# Reviewing a minibinder against a Pseudomonas DUF2511 protein

The binder covers a surface of helices and loops on a DUF2511 domain-containing protein from Pseudomonas, where small residues lie among charged and polar side chains. The 80-residue minibinder meets this surface mainly with its second helix, flanked by its first helix and a loop.

Target sequence: MKRMTLSIVVLAMLASGVCGAERKSLKVSSKDYGDDWPFTVASVDLLCFGPSPKALARTSDGTVYALSGSARSHAKDHGWSDGEDITKPNPTMPSIKMDYSDIVQRAQALCGDA

Starting binder: SYAPIVDFLMEIDKGLPPEDQEKIDPYIDAFDLLDRRARARAAGQPPPRRAANVLTPAEARRAAEEALRSLPRLLRRIFQ

Structure prediction before any mutation:
């Protein structure tokens, strides 16, 4: 679908438009990210809920956190917690949280993968 | 800052049926991504390492402009 804006086109490679809510998960951890790790927990399982792919992170206790804007917009309806709750303050500007946009993109790709 | 647009779209999204939410959600994600990247750059955080291709500031501005151009037409169709 191509009537999309350029911003939607930019995200198109992440959102292949697949109605693949069928789950894959991807474990990611602080060991892989070093100082770039944005979360207050050591690891999460990345998940995707589609068809407009919503990026999620599941912690070891089973709690699912909404990472992407659309996931946070729908979090109450799905019983998801806010991903900001497990995100570190930015070390150079502590009034904002660390950027995890790369992790969002990785999670959203799971909806497009087989 | 794109935060006001994200907040606005999230508020609208709450009142919509699921099929219209699916049309709005990509806009929420696009503006939220652009806002987070802009804040990270202002804070001196390096570009993400493990993501796909990262937008330059110029590409991000073009993406935002395109989204702003198409969004009113979508909203008119939803709220006609």
């Amino acid at each position: 679908m191509k009537r999309m804006t350029l911003s939607i086109v930019v995200l198109a490679m992440l959102a292949s438009g697949v109605c693949g809510a069928e789950r894959k998960s991807l474990k990611v951890s602080s060991k892989d990210y070093g100082d770039d790790w944005p979360f207050t927990v050591a690891s999460v399982d990345l998940l995707c809920f589609g068809p407009s792919p919503k990026a999620l992170a599941r912690t070891s206790d089973g709690t699912v956190y909404a990472l992407s804007g659309s996931a946070r917009s729908h979090a109450k309806d799905h019983g998801w917690s806010d991903g900001e709750d497990i995100t570190k303050p930015n070390p150079t500007m502590p009034s904002i949280k660390m950027d995890y946009s790369d992790i969002v993109q990785r999670a959203q790709a799971l909806c497009g993968d087989a | 800052s794109y935060a006001p647009i994200v907040d606005f779209l999230m508020e609208i999204d709450k009142g919509l049926p699921p099929e219209d939410q699916e049309k709005i959600d990509p806009y929420i994600d696009a503006f939220d991504l652009l806002d987070r990247r802009a804040r990270a750059r202002a804070a001196g955080q390096p570009p993400p390492r493990r993501a796909a291709n990262v937008l330059t500031p110029a590409e991000a501005r073009r993406a935002a402009e395109e989204a702003l151009r198409s969004l009113p037409r979508l909203l008119r169709r939803i709220f006609q």

All structures and outcomes here are computed, with no assay behind them. Mutations are always in the binder. Each mutant is compared with the current lead, initially the starting design, and its mutations are kept only if it ranks better.

## 1. R39E + L55Y + E66I

R39E + L55Y + E66I is predicted to weaken binding greatly. Glu39 settles against target Ile96 and the loop's Tyr55 reaches target Gln105, while Ile66 gives up a contact with target Leu6. The binder shifts, and its Met10 leaves target Arg72. The added packing apparently cannot offset these changes.

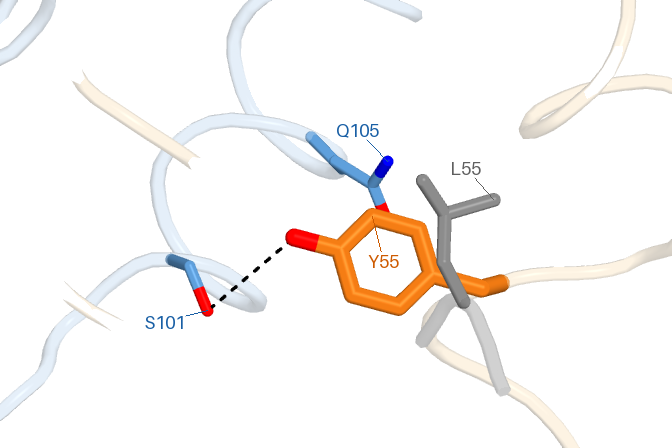
L55Y near target Ser101 and Gln105, with the old binder laid onto the new pose and the old side chain gray, the new orange and target residues blue. In every panel, a dashed line is a polar contact in that particular model; a bond that most other predictions lack is treated as absent in the text.

## 2. A52Y + A63Y

A52Y + A63Y ranks worse. In the loop, Tyr52 reaches target Arg106 and Ala109, while Tyr63 in helix 3 finds no lasting partner. The added bulk may explain why the binder moves and its Arg50 leaves target Tyr33.

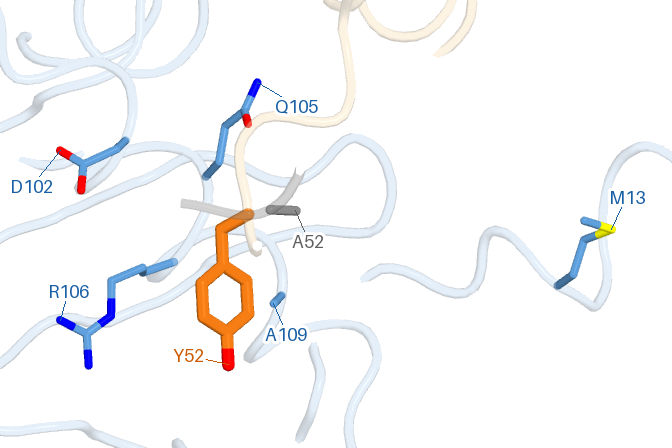
A52Y with target Asp102, Gln105, Arg106 and Ala109.

## 3. Q21M + D25N + A67V

Q21M + D25N + A67V is a much poorer predicted binder. Met21 still lies against target His74, and Val67 stays clear of the interface. In helix 2, Asn25 preserves the hydrogen bond to His74 but, being neutral, cannot keep the salt bridge to target Lys54. That loss is a plausible cause.

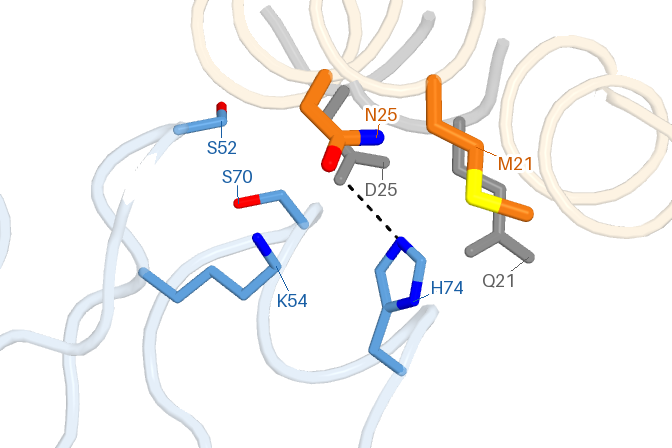
D25N and Q21M with target Ser52, Lys54, Ser70 and His74.

## 4. D13R + S70R

D13R + S70R is predicted to bind more weakly. Arg13 in helix 1 lies along target Ser73 and His74 and hydrogen-bonds to both, while the binder's Arg70 has no stable partner. The pose changes, costing binder Met10, Gln21 and Arg50 contacts but creating others. Neither arginine can be singled out.

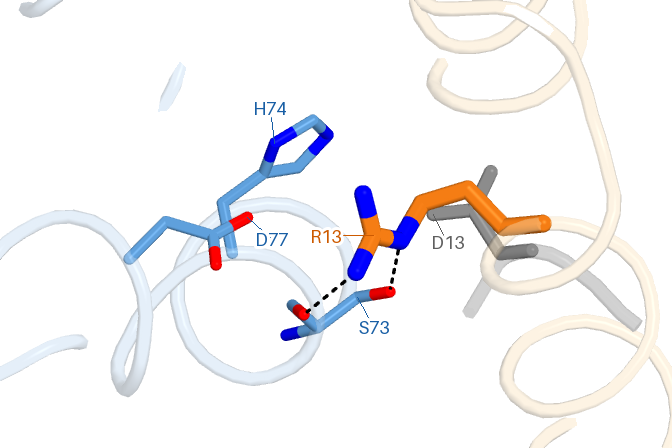
D13R with target Ser73, His74 and Asp77.

## 5. R36L + A43G + E66Q

R36L + A43G + E66Q is predicted to be damaging. Arg36 in helix 2 bridges to target Glu84 and hydrogen-bonds to Tyr100, but sits near the target's like-charged Arg72. Leucine replaces all this with packing on Tyr100 and Ser101. Meanwhile, Gly43 loses target Met93 and Gln66 loses target Leu6, which may outweigh any relief from repulsion.

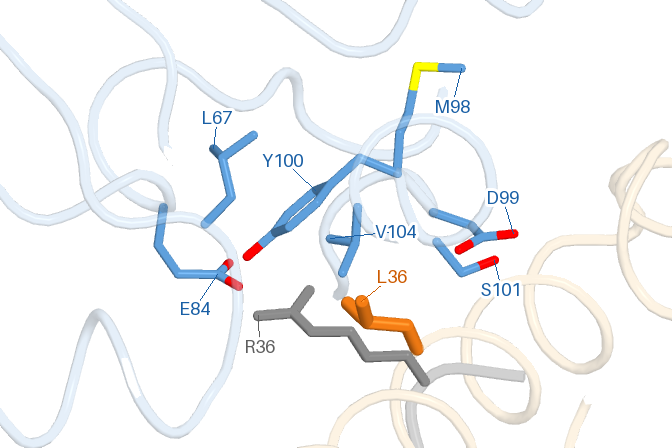
R36L with target Glu84, Tyr100 and Ser101.

## 6. E22I + D32W + A43S

E22I + D32W + A43S ranks far worse. Ile22 retains only its contact with target Pro51, losing the Lys54 salt bridge and Ser52 hydrogen bond. Trp32 spreads from target Ser68 to Val104 but forfeits the Arg72 salt bridge, and Ser43 adds a hydrogen bond to target Asn90. Broader coverage seems a poor substitute for helix 2's paired charges.

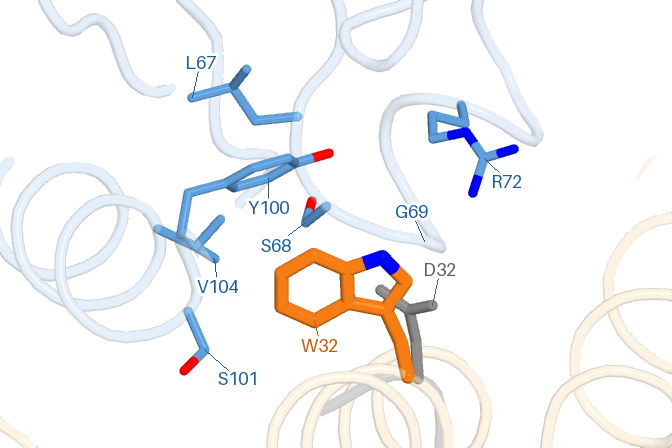
D32W with target Ser68, Gly69, Arg72, Tyr100 and Val104.

## 7. M10W + D25Y + R37L

M10W + D25Y + R37L is predicted to weaken binding. Trp10 trades target Arg72 for Ser73, and Leu37 drops a hydrogen bond to target Ser101. Tyr25 keeps the bond to target His74 but merely rests against Lys54. In the shifted pose, binder Asp32 also loses its salt bridge to Arg72, so weaker charge pairing may again be responsible.

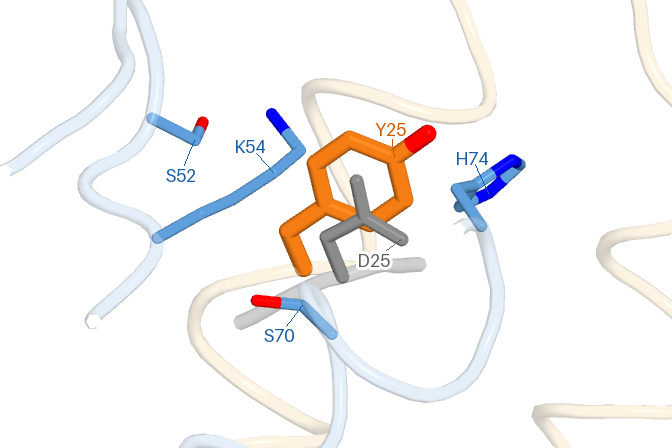
D25Y with target Ser52, Lys54, Ser70 and His74.

## 8. Y27Q + I28F + R49L + E66K

Y27Q + I28F + R49L + E66K is a far poorer predicted binder. It cannot be placed reliably, so its contacts are unknown. In the current lead, Ile28 fits against target Gly69 and Arg49 pairs with target Asp36. Phenylalanine could crowd the first site, and leucine cannot supply the charge for the second.

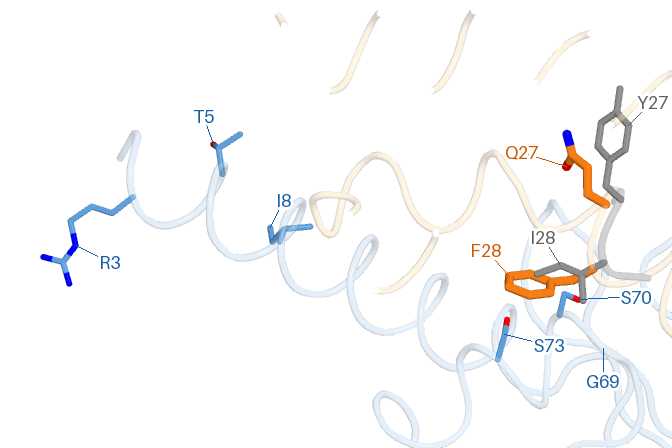
I28F and Y27Q with target Ile8, Gly69, Ser70 and Ser73.

## 9. R36V + Q45R + L55I + A67G

R36V + Q45R + L55I + A67G is predicted to be very damaging. Val36 meets target Asp99, Tyr100 and Ser101, Ile55 gains a backbone hydrogen bond to target Gln105, and Gly67 remains out of contact. Arg45 turns to target Asp36, abandoning glutamine's hydrogen bonds to Asn90 and the Asp99 backbone. Those bonds may help seat the binder's loop.

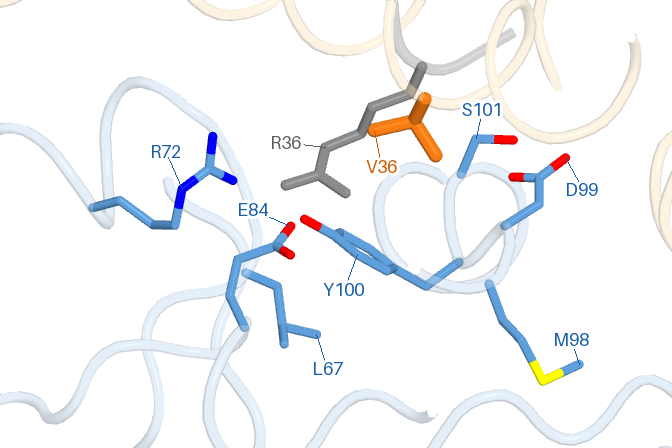
R36V with target Asp99, Tyr100 and Ser101.

## 10. P46E + R50V + S70G

P46E + R50V + S70G ranks worse. Val50 keeps the loop's contact with target Tyr33 and removes a positive charge near target Arg106, while neither Glu46 nor the binder's Gly70 engages the target. The contacts do not explain the decline.

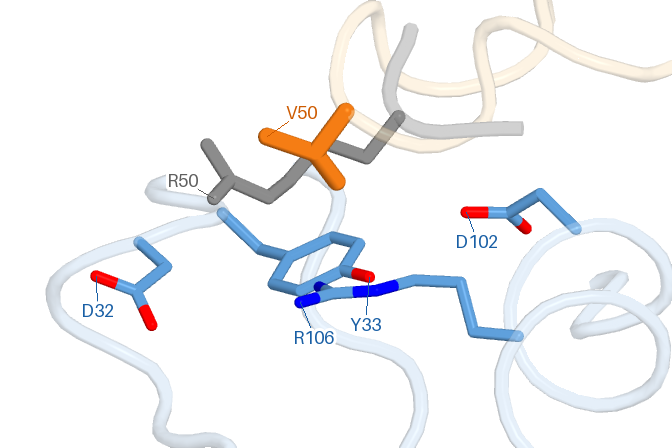
R50V with target Tyr33, Asp102 and Arg106.

## 11. K23E + P26L + R36M

K23E + P26L + R36M is predicted to strengthen binding and becomes the current lead. Met36 lies against target Tyr100 and Ser101, giving up the Glu84 salt bridge but ending the repulsion with Arg72. Leu26 meets target Ser52 and removes a proline from helix 2, while Glu23 has no regular partner. As the pose adjusts, binder Asp29 reaches target Gln108 and Leu33 reaches Gln105. Leu36 made the same contacts as Met36 in a poorer mutant, so methionine cannot take sole credit.

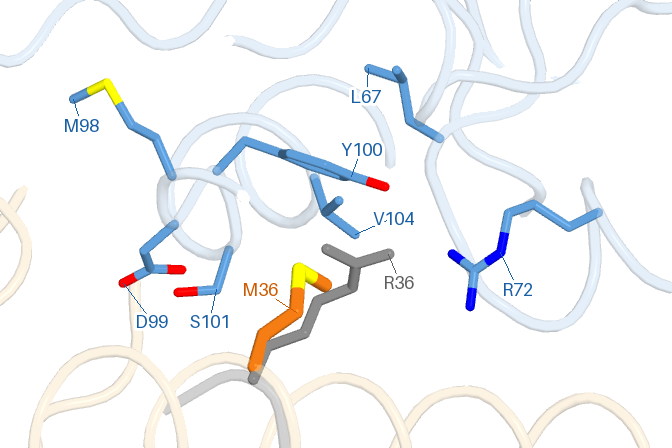
R36M with target Arg72, Tyr100 and Ser101.

## 12. E11R + D13R + R50Q + T56S

E11R + D13R + R50Q + T56S is predicted to bind more tightly and takes over as the current lead. Only Arg13 engages the target consistently, covering and hydrogen-bonding to Ser73 and His74 where aspartate now reaches only His74. Binder Ala43 also gains contacts with target Asn90 and Ile96. Since D13R appeared in the poorer mutant 4, any benefit probably depends on the surrounding sequence.

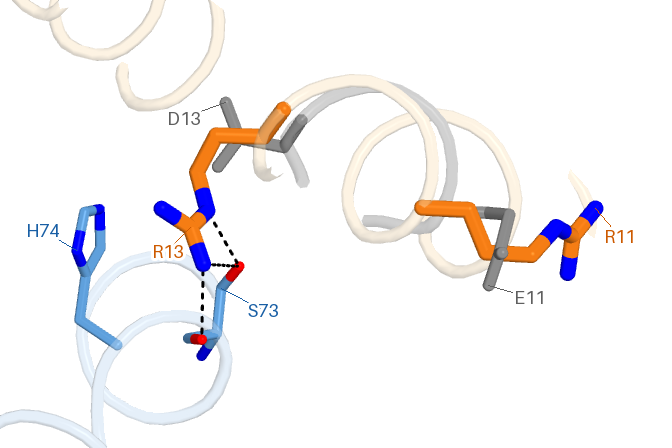
D13R and E11R with target Ser73 and His74.

## 13. D32Y + Q45K + L55Q

D32Y + Q45K + L55Q is predicted to weaken binding sharply. Tyr32 still touches target Gly69 and Arg72 but loses the hydrogen bond and salt bridge. Lys45 lets go of target Asn90 and Asp99, and Gln55 leaves target Gln105, which Leu55 holds in the current lead. The displaced binder also loses its Glu22 salt bridge, suggesting widespread disruption.

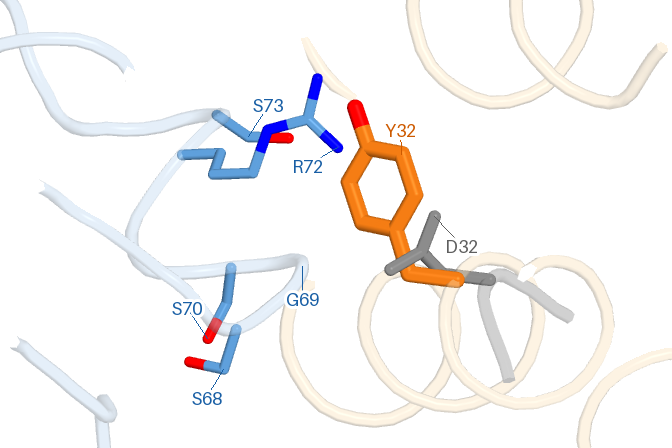
D32Y with target Gly69 and Arg72.

## 14. E23K + L26R + L55Q

E23K + L26R + L55Q is a poorer predicted binder. Arg26 still meets target Ser52, and Lys23 has no lasting contact. Gln55 keeps its backbone hydrogen bond to target Gln105 but loses leucine's packing. That loss, or extra positive charge in the region facing target Lys54, could explain the result.

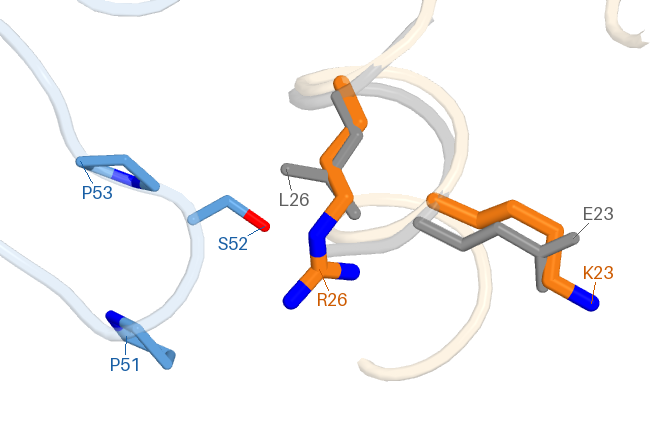
L26R and E23K with target Pro51, Ser52 and Pro53.

## 15. R13S + E22G + M36R + A43I

R13S + E22G + M36R + A43I ranks much worse. Ser13 keeps only a hydrogen bond to target His74, and Gly22 surrenders the hold on target Pro51, Ser52 and Lys54. Arg36 restores both the attraction to target Glu84 and the repulsion with Arg72. Ile43 touches the same residues as alanine but loses the backbone bond to target Thr92. The lost polar contacts probably add up.

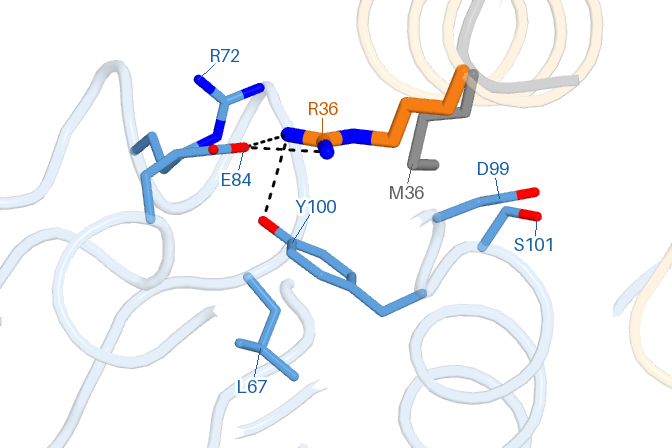
M36R with target Arg72, Glu84 and Tyr100, with the old binder laid onto the new pose.

## 16. E22Y + R37N

E22Y + R37N is predicted to bind far more weakly. No trustworthy pose emerges. In the current lead, Arg37 only grazes the target, whereas Glu22 bonds to target Ser52 and Lys54, making the loss of glutamate the likelier cause.

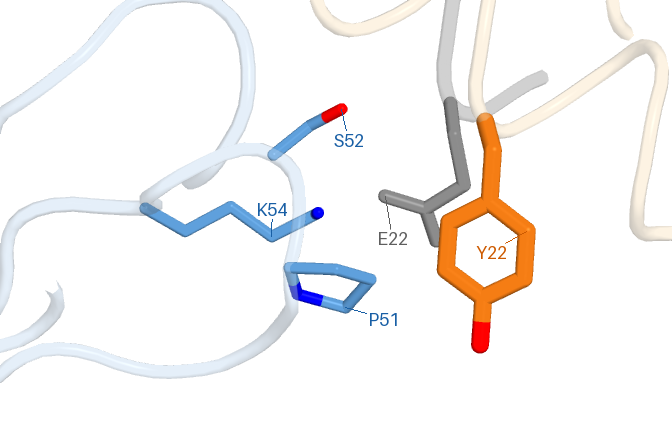
E22Y laid onto the earlier design's pose, with target Pro51, Ser52 and Lys54.

## 17. R13T + K14M + E22W + L55D

R13T + K14M + E22W + L55D is predicted to be severely damaging. Thr13 and Trp22 only brush target Ser73 and Ser52, respectively, while Met14 and Asp55 have no stable partners. Both helices and the loop thus lose contacts. Again, an aromatic ring appears unable to replace Glu22's charge and hydrogen bonds.

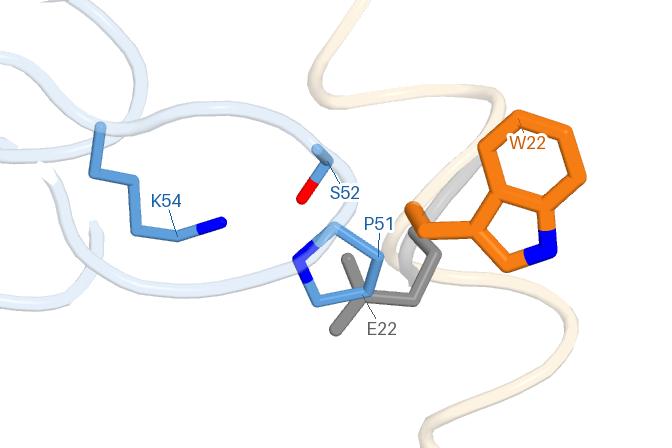
E22W with target Pro51, Ser52 and Lys54.

## 18. Y27F + L34Q

Y27F + L34Q is predicted to be advantageous and becomes the current lead. Neither helix 2 position holds a target contact before or after, and binder Ala43 loses its contact with target Asn90. The interface offers no explanation, though an effect on the binder's own fold is possible.

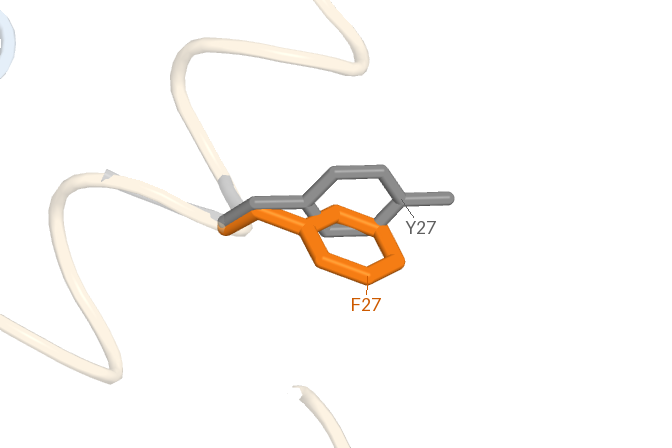
Y27F, with no target residue close enough to be drawn.

## 19. Q21K + D25Q + Q45V

Q21K + D25Q + Q45V ranks far worse. Its position on the target is too uncertain to interpret. Gln21 contributes little contact in the current lead, but Asp25 pairs with target Lys54 and Gln45 bonds to target Asn90 and Asp99. Removing the former's charge and the latter's amide plausibly loosens both ends of the interface.

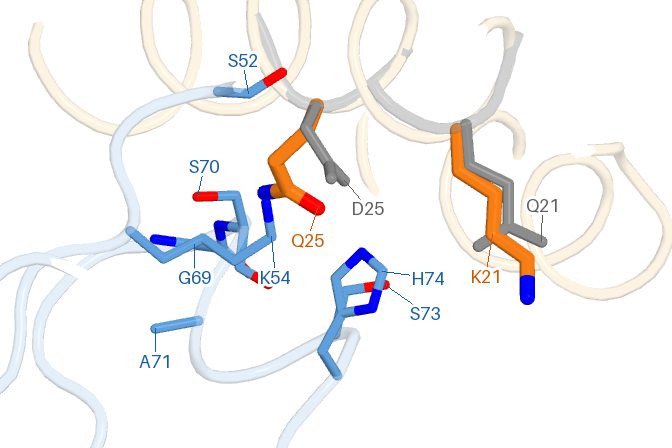
D25Q and Q21K laid onto the earlier design's pose, with target Lys54, Ser70 and His74.

## The resulting design and what the target favors

The best design is mutant 18, a far better predicted binder than the start, with a confidently modelled interface. It carries E11R + D13R + K23E + P26L + Y27F + L34Q + R36M + R50Q + T56S.

Final binder: SYAPIVDFLMRIRKGLPPEDQEEIDLFIDAFDLQDMRARARAAGQPPPRQAANVLSPAEARRAAEEALRSLPRLLRRIFQ

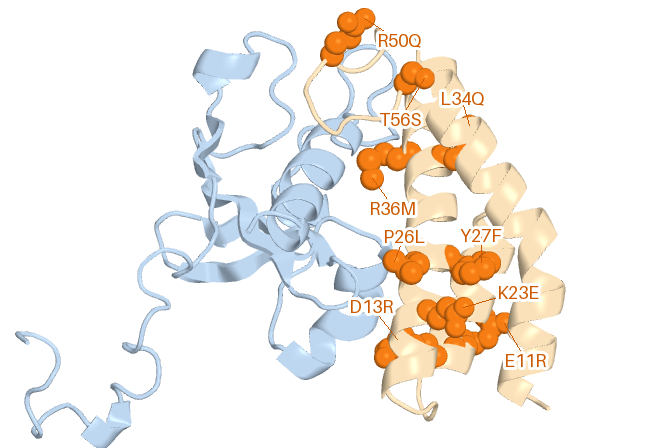
The final complex, with the target pale blue, the binder pale orange and side chains that differ from the start as orange spheres.

The predictions favor an acidic face on binder helix 2: Glu22 and Asp25 against target Lys54, and Asp32 against target Arg72. Every mutant replacing one of these ranks worse, although each also carries other mutations. Binder Asp29, never mutated, adds hydrogen bonds to target Gly69, Ser70 and Gln108.

Around these acids, the preferred design has flexible, uncharged Met36 against target Tyr100 and Ser101, Leu26 against Ser52, and long, polar Arg13 along Ser73 and His74. Their support comes from combinations, so their individual value is uncertain. Further along, the predictions favor keeping small Ala43 beside target Met93, the amide of Gln45 for Asn90 and Asp99, and hydrophobic Leu55 against Gln105.

The changes to avoid, by these predictions, are neutralizing the acids, trading their salt bridges for aromatic bulk, and replacing Gln45 with a basic or nonpolar side chain.